The target is a thioredoxin-related protein from Prosthecobacter, or possibly one domain of it.

Target sequence: MWKITLALSLLAAPLFACRLPFEPTLEAAMVKATARDQPILLLFTGSDWSLRSVTLDKELLENQTIEKILETSFILMMVDFPQRVKLASEQQRANTALAEKFQVSHFPTLISLRSDGSEIGRLEFHAATVESMAKILHDWLSRAGKTEKRN

Starting binder sequence: MSERVRREFTRERRRFARELRRNGDVSLRTFRRFQRAQRRVLRAMGSDDADRSEVLDAVLAEAQQ

Predicted starting complex, target first:
Amino acid sequence: MWKITLALSLLAAPLFACRLPFEPTLEAAMVKATARDQPILLLFTGSDWSLRSVTLDKELLENQTIEKILETSFILMMVDFPQRVKLASEQQRANTALAEKFQVSHFPTLISLRSDGSEIGRLEFHAATVESMAKILHDWLSRAGKTEKRN
Amino acid sequence: MSERVRREFTRERRRFARELRRNGDVSLRTFRRFQRAQRRVLRAMGSDDADRSEVLDAVLAEAQQ
Repeated sequence: MWKITLALSLLAAPLFACRLPFEPTLEAAMVKATARDQPILLLFTGSDWSLRSVTLDKELLENQTIEKILETSFILMMVDFPQRVKLASEQQRANTALAEKFQVSHFPTLISLRSDGSEIGRLEFHAATVESMAKILHDWLSRAGKTEKRN
Repeated sequence: MSERVRREFTRERRRFARELRRNGDVSLRTFRRFQRAQRRVLRAMGSDDADRSEVLDAVLAEAQQ
């Protein structure tokens, strides 16, 4: 039996992005996005192994300014790929299919969609300040408000 | 447990740890390969979800080397 010394420090961590309201499926997100006239934000994460995903959570998603923008202005969906727990098979297949559809190969990646599923913008996250993240989110909200392109 | 299953797991674990060390993330392709190899090893050993957490802890420790 080998030692348990470091395991205690990891057990105290709070759940990833636990204060934000995530929809269970893209289909549910699209219905709610249509009803509220709000864009969708997909959050592709490796919540328990991706250091950049943990950085995004701790430094940005837990920030009160960013949390407020996300909660009030976007319909959120987490597309997570955890290692410590096994997702339900249907959820894992759906998440894999979404990552393939949107060609996501790195974590975390943020993708904003219109209510019809068309892409507004994306960010392969490495690092950001609260200010720069807020600017990106506001830019995506501005794009979501624009009507169809003119010929 | 067969030698092939053990060798595949060792290879994919090292790749996963290397990408984590270099980039702080792992590509979806490397993630899927590692999950497949881990599933085969855990099945061969009759292991459960608690062992998945121990495997990840070892990979994270290796990535910090």

Every structure and outcome here is a computer prediction, and none has been tested by experiment.

The first step makes the swaps V26N, in a binder loop, and L28Q, in helix 2. The starting binder, our reference, has no reliable placement on the target, so neither old residue has known contacts. Would you rate the pair positive, negative or null for predicted affinity? Negative, most likely. Both swaps trade a hydrophobic side chain for a polar amide, and the binder remains unplaced. The reference stays.

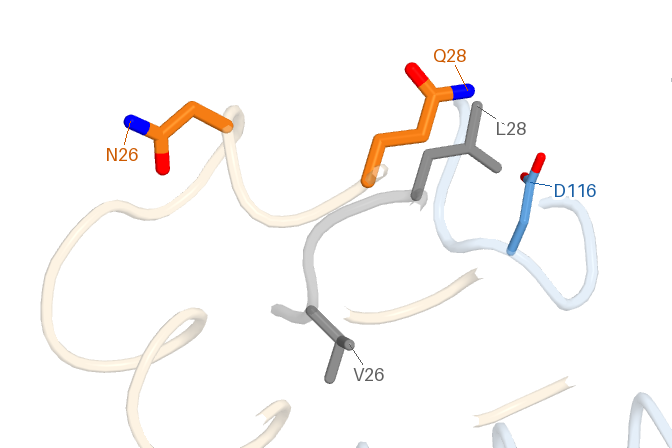
V26N and L28Q near target D116, with the old binder laid onto the new pose, old side chains in gray, new ones in orange and target residues in blue. In every panel, a dashed line is a polar contact in that particular model; the discussion ignores those that don't recur across predictions.

Is the modelled interaction likely to be reinforced by R52Y and S53E, at two helix 3 positions with no assignable partners? No, it is likely undermined. The swaps remove a positive charge and add a negative one, but no dependable pose emerges to show why that matters.

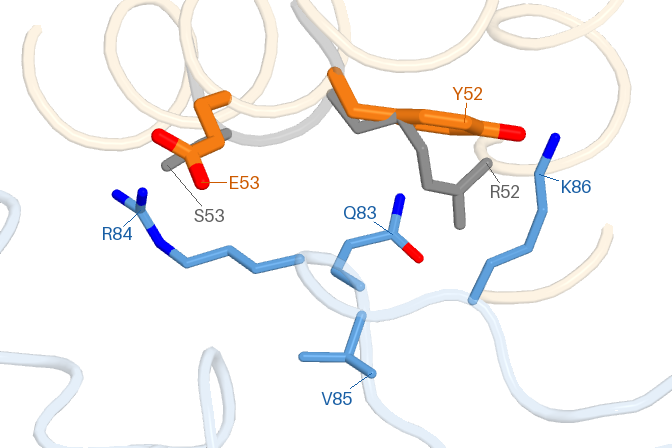
R52Y and S53E beside target Q83, R84, V85 and K86.

Do S27R in the loop and D57Q in helix 3, where contacts are also unknown, hurt predicted binding? Yes, they hurt it. This time the binder becomes more positive, yet its position stays uncertain. Both swaps are dropped.

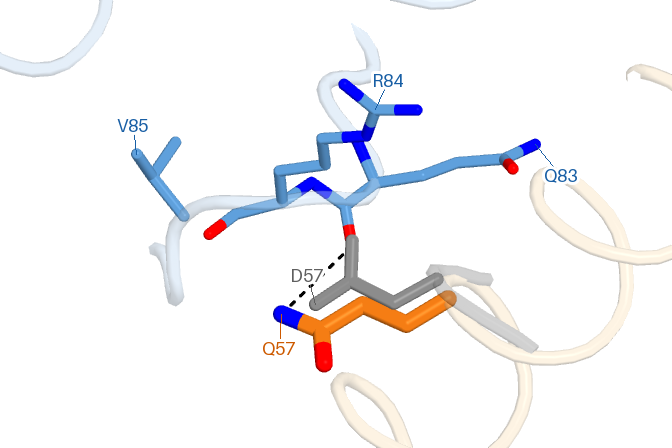
D57Q near target Q83, R84 and V85, with the old binder laid onto the new pose.

The binder's L28 and R52 have no established partners. Are L28I and R52N positive, negative or null for predicted affinity? Negative, most likely. Isoleucine keeps the hydrophobic character while asparagine gives up length and charge, but without a settled complex neither can be blamed.

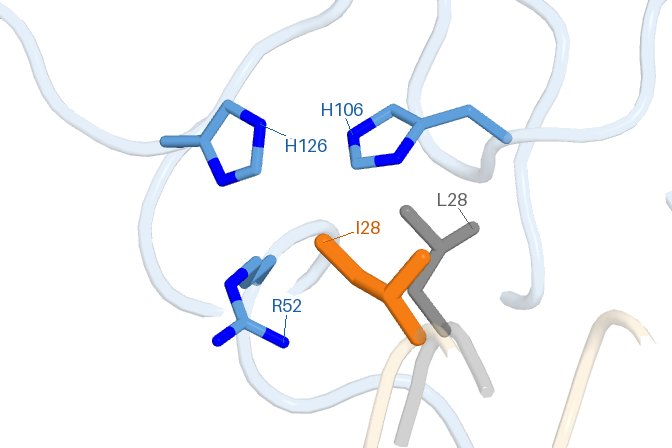
L28I near target R52, H106 and H126, with the old binder laid onto the new pose.

Is the modelled interaction likely to be reinforced by G24K and S53R, which replace small, still unplaced residues in the loop and helix 3? No, it is likely undermined. No clear docking appears. Losing glycine may restrict the loop's turn, though that is only an inference.

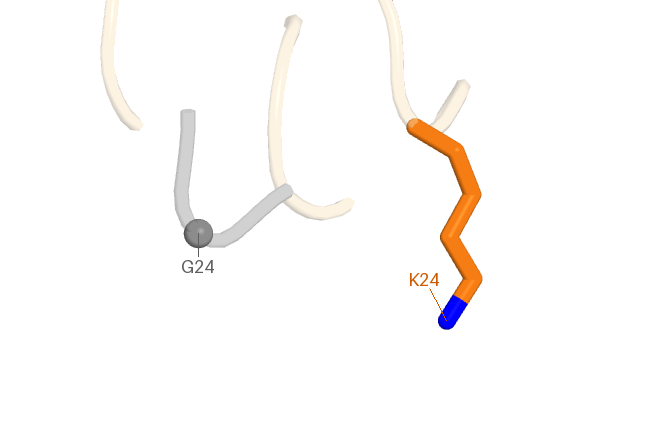
G24K, with the old binder laid onto the new pose and no target residue close enough to draw.

Do L28D and R32N, at helix 2 positions whose contacts remain unknown, hurt predicted binding? Yes, they hurt it. The pose is still unresolved. Aspartate and asparagine are both poor helix formers, which may contribute.

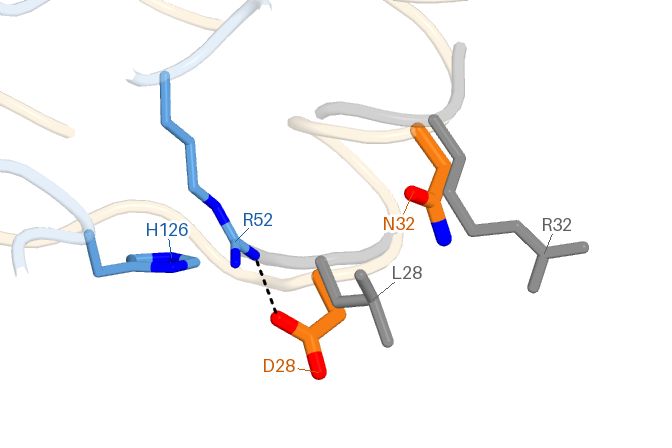
L28D and R32N near target R52 and H126, with the old binder laid onto the new pose.

How would you rate L20I in helix 1 and Q35L in helix 2, again replacing residues with no known partners, for predicted affinity? Negative, most likely. One reshapes a hydrophobic side chain and the other removes a hydrogen-bonding amide, but there are no trustworthy contacts to explain the loss.

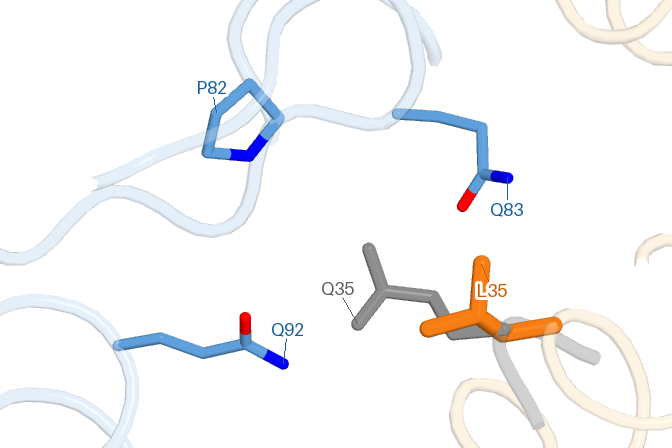
Q35L beside target P82, Q83 and Q92.

Is the modelled interaction likely to be reinforced by L20A and L60Q, which remove leucines of uncertain role from helices 1 and 3? No, it is likely undermined. The binder again fails to settle, and less hydrophobic bulk may loosen its own fold. The starting sequence remains the reference.

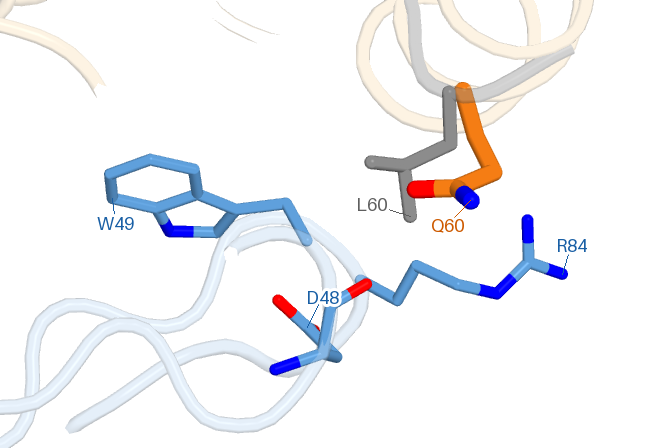
L60Q near target D48, W49 and R84, with the old binder laid onto the new pose.

Do L20I in helix 1 and D25T in the loop, where the old residues have no assignable contacts, hurt predicted binding? No, they help greatly, and the binder now takes a well-defined position. Its I20 rests against target W49, while its T25 hydrogen bonds to target S50 and the backbone of target F107.

Threonine can donate a hydrogen bond and avoids the cost of burying aspartate's charge, which may suit this spot. L20I did not help alongside Q35L, hinting that D25T matters, but neither swap is tested alone. Both enter the new reference.

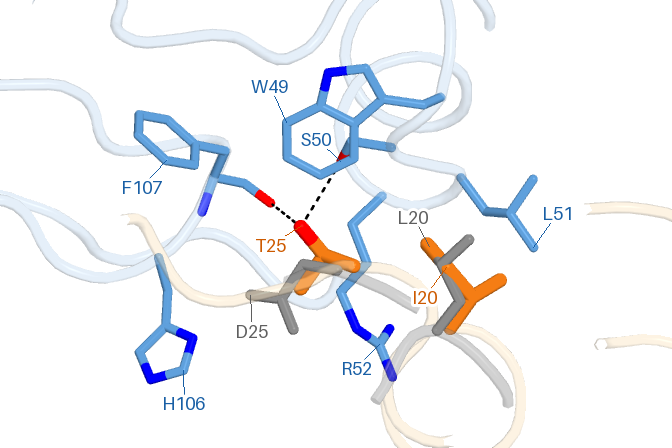
D25T and L20I among target W49, S50, L51, R52, H106 and F107.

The binder's V5, in helix 1, makes no lasting target contact, while its F31, in helix 2, lies against target W49 and F81. Are V5I and F31H positive, negative or null for predicted affinity? Strongly negative, most likely, so the reference stands.

I5 also stays clear of the target. H31 keeps both aromatic partners and reaches target Q83, but the binder's Q38 and R52 backbone lose hydrogen bonds to that glutamine, despite new contacts from binder F34 and S53. A smaller, more polar ring probably suits the aromatic patch less well, although V5I could contribute.

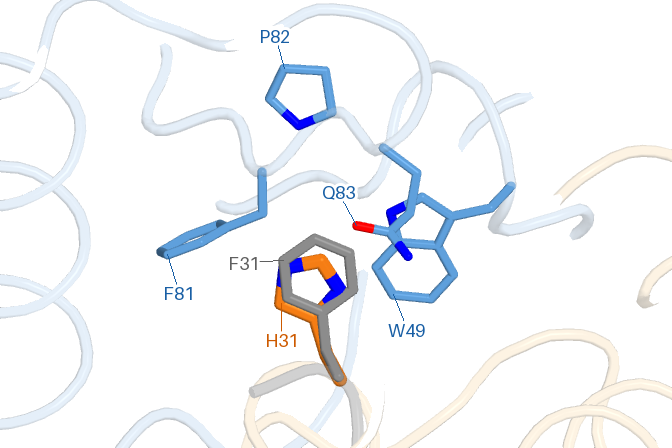
F31H beside target W49, F81, P82 and Q83.

In helix 2, the binder's L28 nestles against target F81 and F107 and shares a backbone hydrogen bond with target S105, while its V41 has no regular partner. Is the modelled interaction likely to be reinforced by L28F and V41F? No, it is likely left about as is.

F28 keeps those contacts and extends to target T96 and A99, while F41 stays off the interface. Elsewhere, binder D49 forms a salt bridge with target K86, but binder R52 loses its backbone bond to target Q83. The site appears to have room for a ring, yet more contact brings no clear gain. Neither swap is kept.

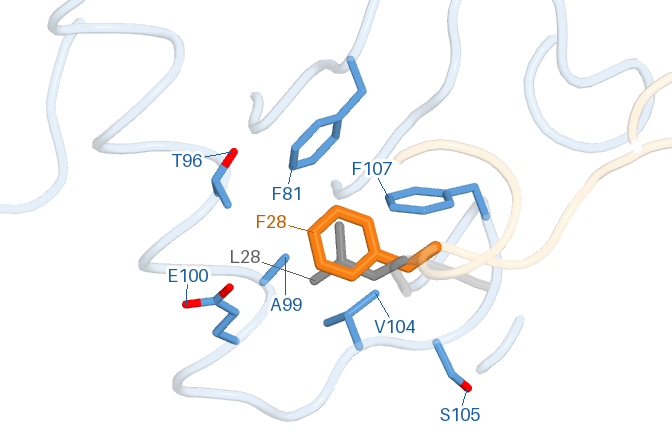
L28F among target F81, T96, A99, E100, V104, S105 and F107.

Do F31Y and V55L hurt predicted binding, given that the binder's F31 lies against target W49 and F81 and its V55, in helix 3, only grazes target Q83? Yes, they hurt it badly, and both are dropped.

Y31 retains the aromatic contacts, touches target Q83 and hydrogen bonds to the backbone of target P82, while L55 makes no lasting contact. As with histidine, the bonds from binder Q38 and the R52 backbone to target Q83 disappear. A polar group on the ring may disturb this neighborhood, though the second swap clouds the cause.

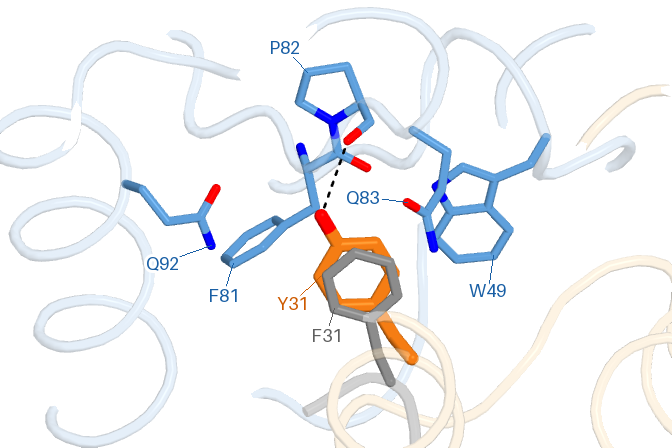
F31Y beside target W49, F81, P82, Q83 and Q92.

The binder's N23, at the end of helix 1, hydrogen bonds through its backbone to target R52, and its loop residue S27 brushes target S105 and F107. How would you rate N23M and S27A for predicted affinity? Strongly negative, most likely, and the reference is unchanged.

The binder no longer holds a reliable position. The old contacts hardly explain this, since methionine offers the same backbone groups. Asparagine and serine often cap helix ends, so they may help shape the binding loop.

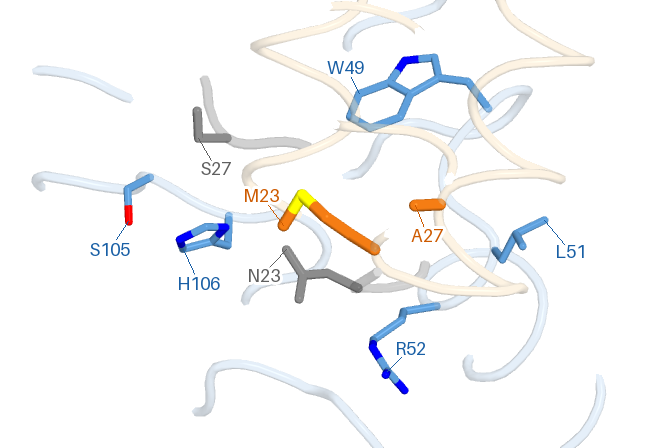
N23M and S27A near target W49, L51, R52, S105 and H106, with the variant laid onto the earlier design's pose.

The binder's Q38, in helix 2, hydrogen bonds to target Q83, and its R52, in helix 3, bonds both to that residue's backbone and through its own. Is the modelled interaction likely to be reinforced by Q38H and R52P? No, it is likely undermined severely, so neither is kept.

H38 and P52 only skim target Q83, and binder R32 trades its salt bridge with target E100 for a hydrogen bond to target T96. Proline has no backbone NH to donate, and histidine is stiffer than glutamine, so either could have broken the hold on target Q83.

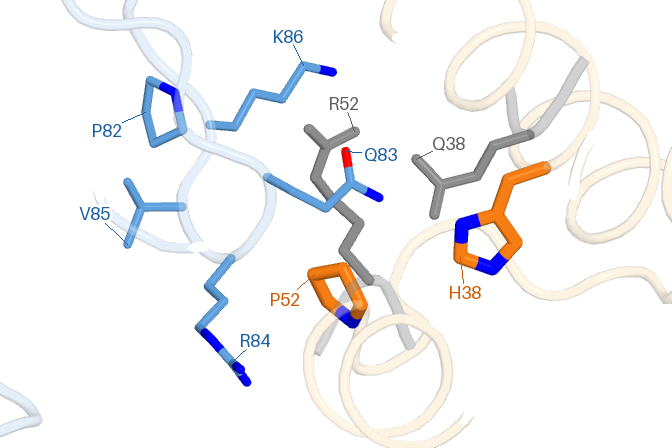
R52P and Q38H beside target P82, Q83, R84, V85 and K86.

Do F16L and F34M hurt predicted binding, when the binder's F16 in helix 1 leans on target W49 and its F34 in helix 2 lightly touches target Q83? Yes, they hurt it badly, and the reference stays.

The defined pose is lost. Both replacements are hydrophobic, so greasiness alone seems insufficient. The flat rings may fit the target or brace the binder's helices, but their separate roles cannot be told apart.

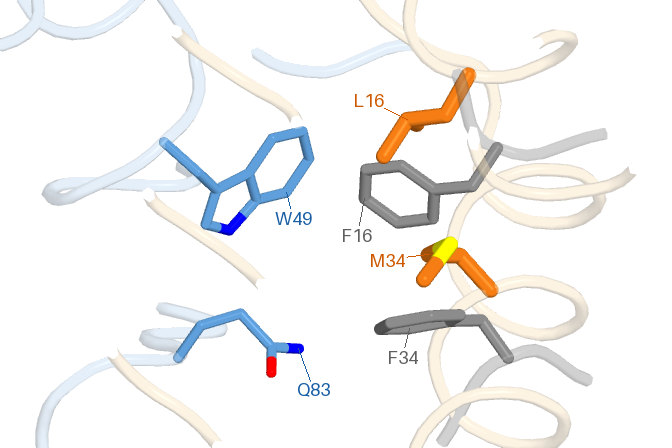
F16L and F34M near target W49 and Q83.

The binder's loop residue V26 sits against target W49, and its D51, in helix 3, has no consistent target contact. Are V26A and D51A positive, negative or null for predicted affinity? Strongly positive, most likely, and both join the reference.

A26 still touches target W49, and A51 stays off the interface. Binder F34 and R52 now press against target Q83, while binder I20 leaves target W49. A smaller side chain at 26 may let the binder seat better, and alanine at 51 may steady its helix. The credit belongs to the pair.

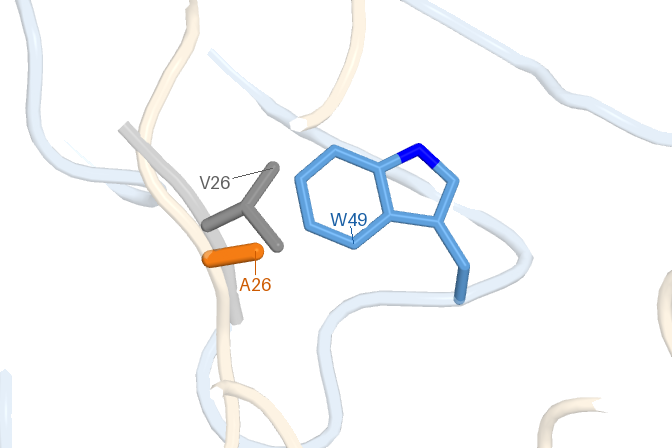
V26A beside target W49.

The binder's F31 now contacts target W49, F81 and Q83, and its L60, in helix 3, grazes target D48, W49 and R84. Is the modelled interaction likely to be reinforced by F31Y and L60V? No, it is likely undermined, and both are dropped.

Y31 keeps the aromatic partners and again hydrogen bonds to the backbone of target P82, but leaves target Q83. V60 loses steady contact, and binder D49 parts from target K86. Every variant with a more polar ring at 31 has fared worse, suggesting a preference for phenylalanine, although each carried a second swap.

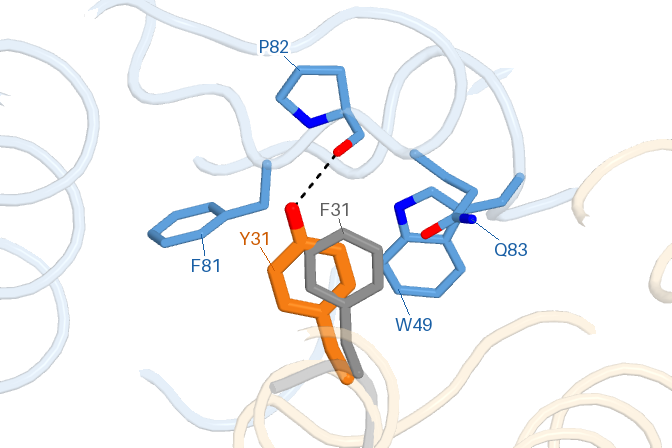
F31Y next to target W49, F81, P82 and Q83.

The best design overall carries L20I, D25T, V26A and D51A, and is predicted to bind far better than the start, with a confidently modelled interface.

Final binder sequence: MSERVRREFTRERRRFAREIRRNGTASLRTFRRFQRAQRRVLRAMGSDDAARSEVLDAVLAEAQQ

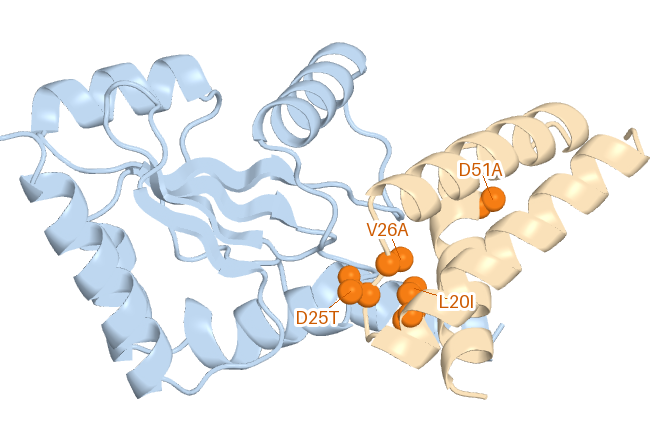
The whole final complex, with the target in pale blue, the binder in pale orange and side chains that differ from the start as orange spheres.

The predictions favor a binder that covers the target's aromatic residues with nonpolar side chains. Binder F16, A26, F31 and L56 surround target W49, binder L28 meets target F81 and F107, and binder I20 rests on target L51. Phenylalanine appears preferred at 16 and 31, a small residue suits 26, and 28 accommodates leucine or phenylalanine.

They also favor a neutral hydrogen-bonding residue such as threonine at binder position 25, facing target S50 and F107, with N23, G24 and S27 preserved around it. Binder Q35, Q38 and R52 supply hydrogen bonds to target Q83, with binder F34 alongside. Complementary charges complete the interface, pairing binder R32 with target E100 and binder D57 with target R84.

Since the swaps all come in pairs, the cautions are inferences: avoid polar rings at binder position 31, proline at 52, removing the rings at 16 and 34 together, and replacing the loop's flanking asparagine and serine together. An added contact is not enough in these predictions, especially when it comes with the loss of hydrogen bonds to target Q83.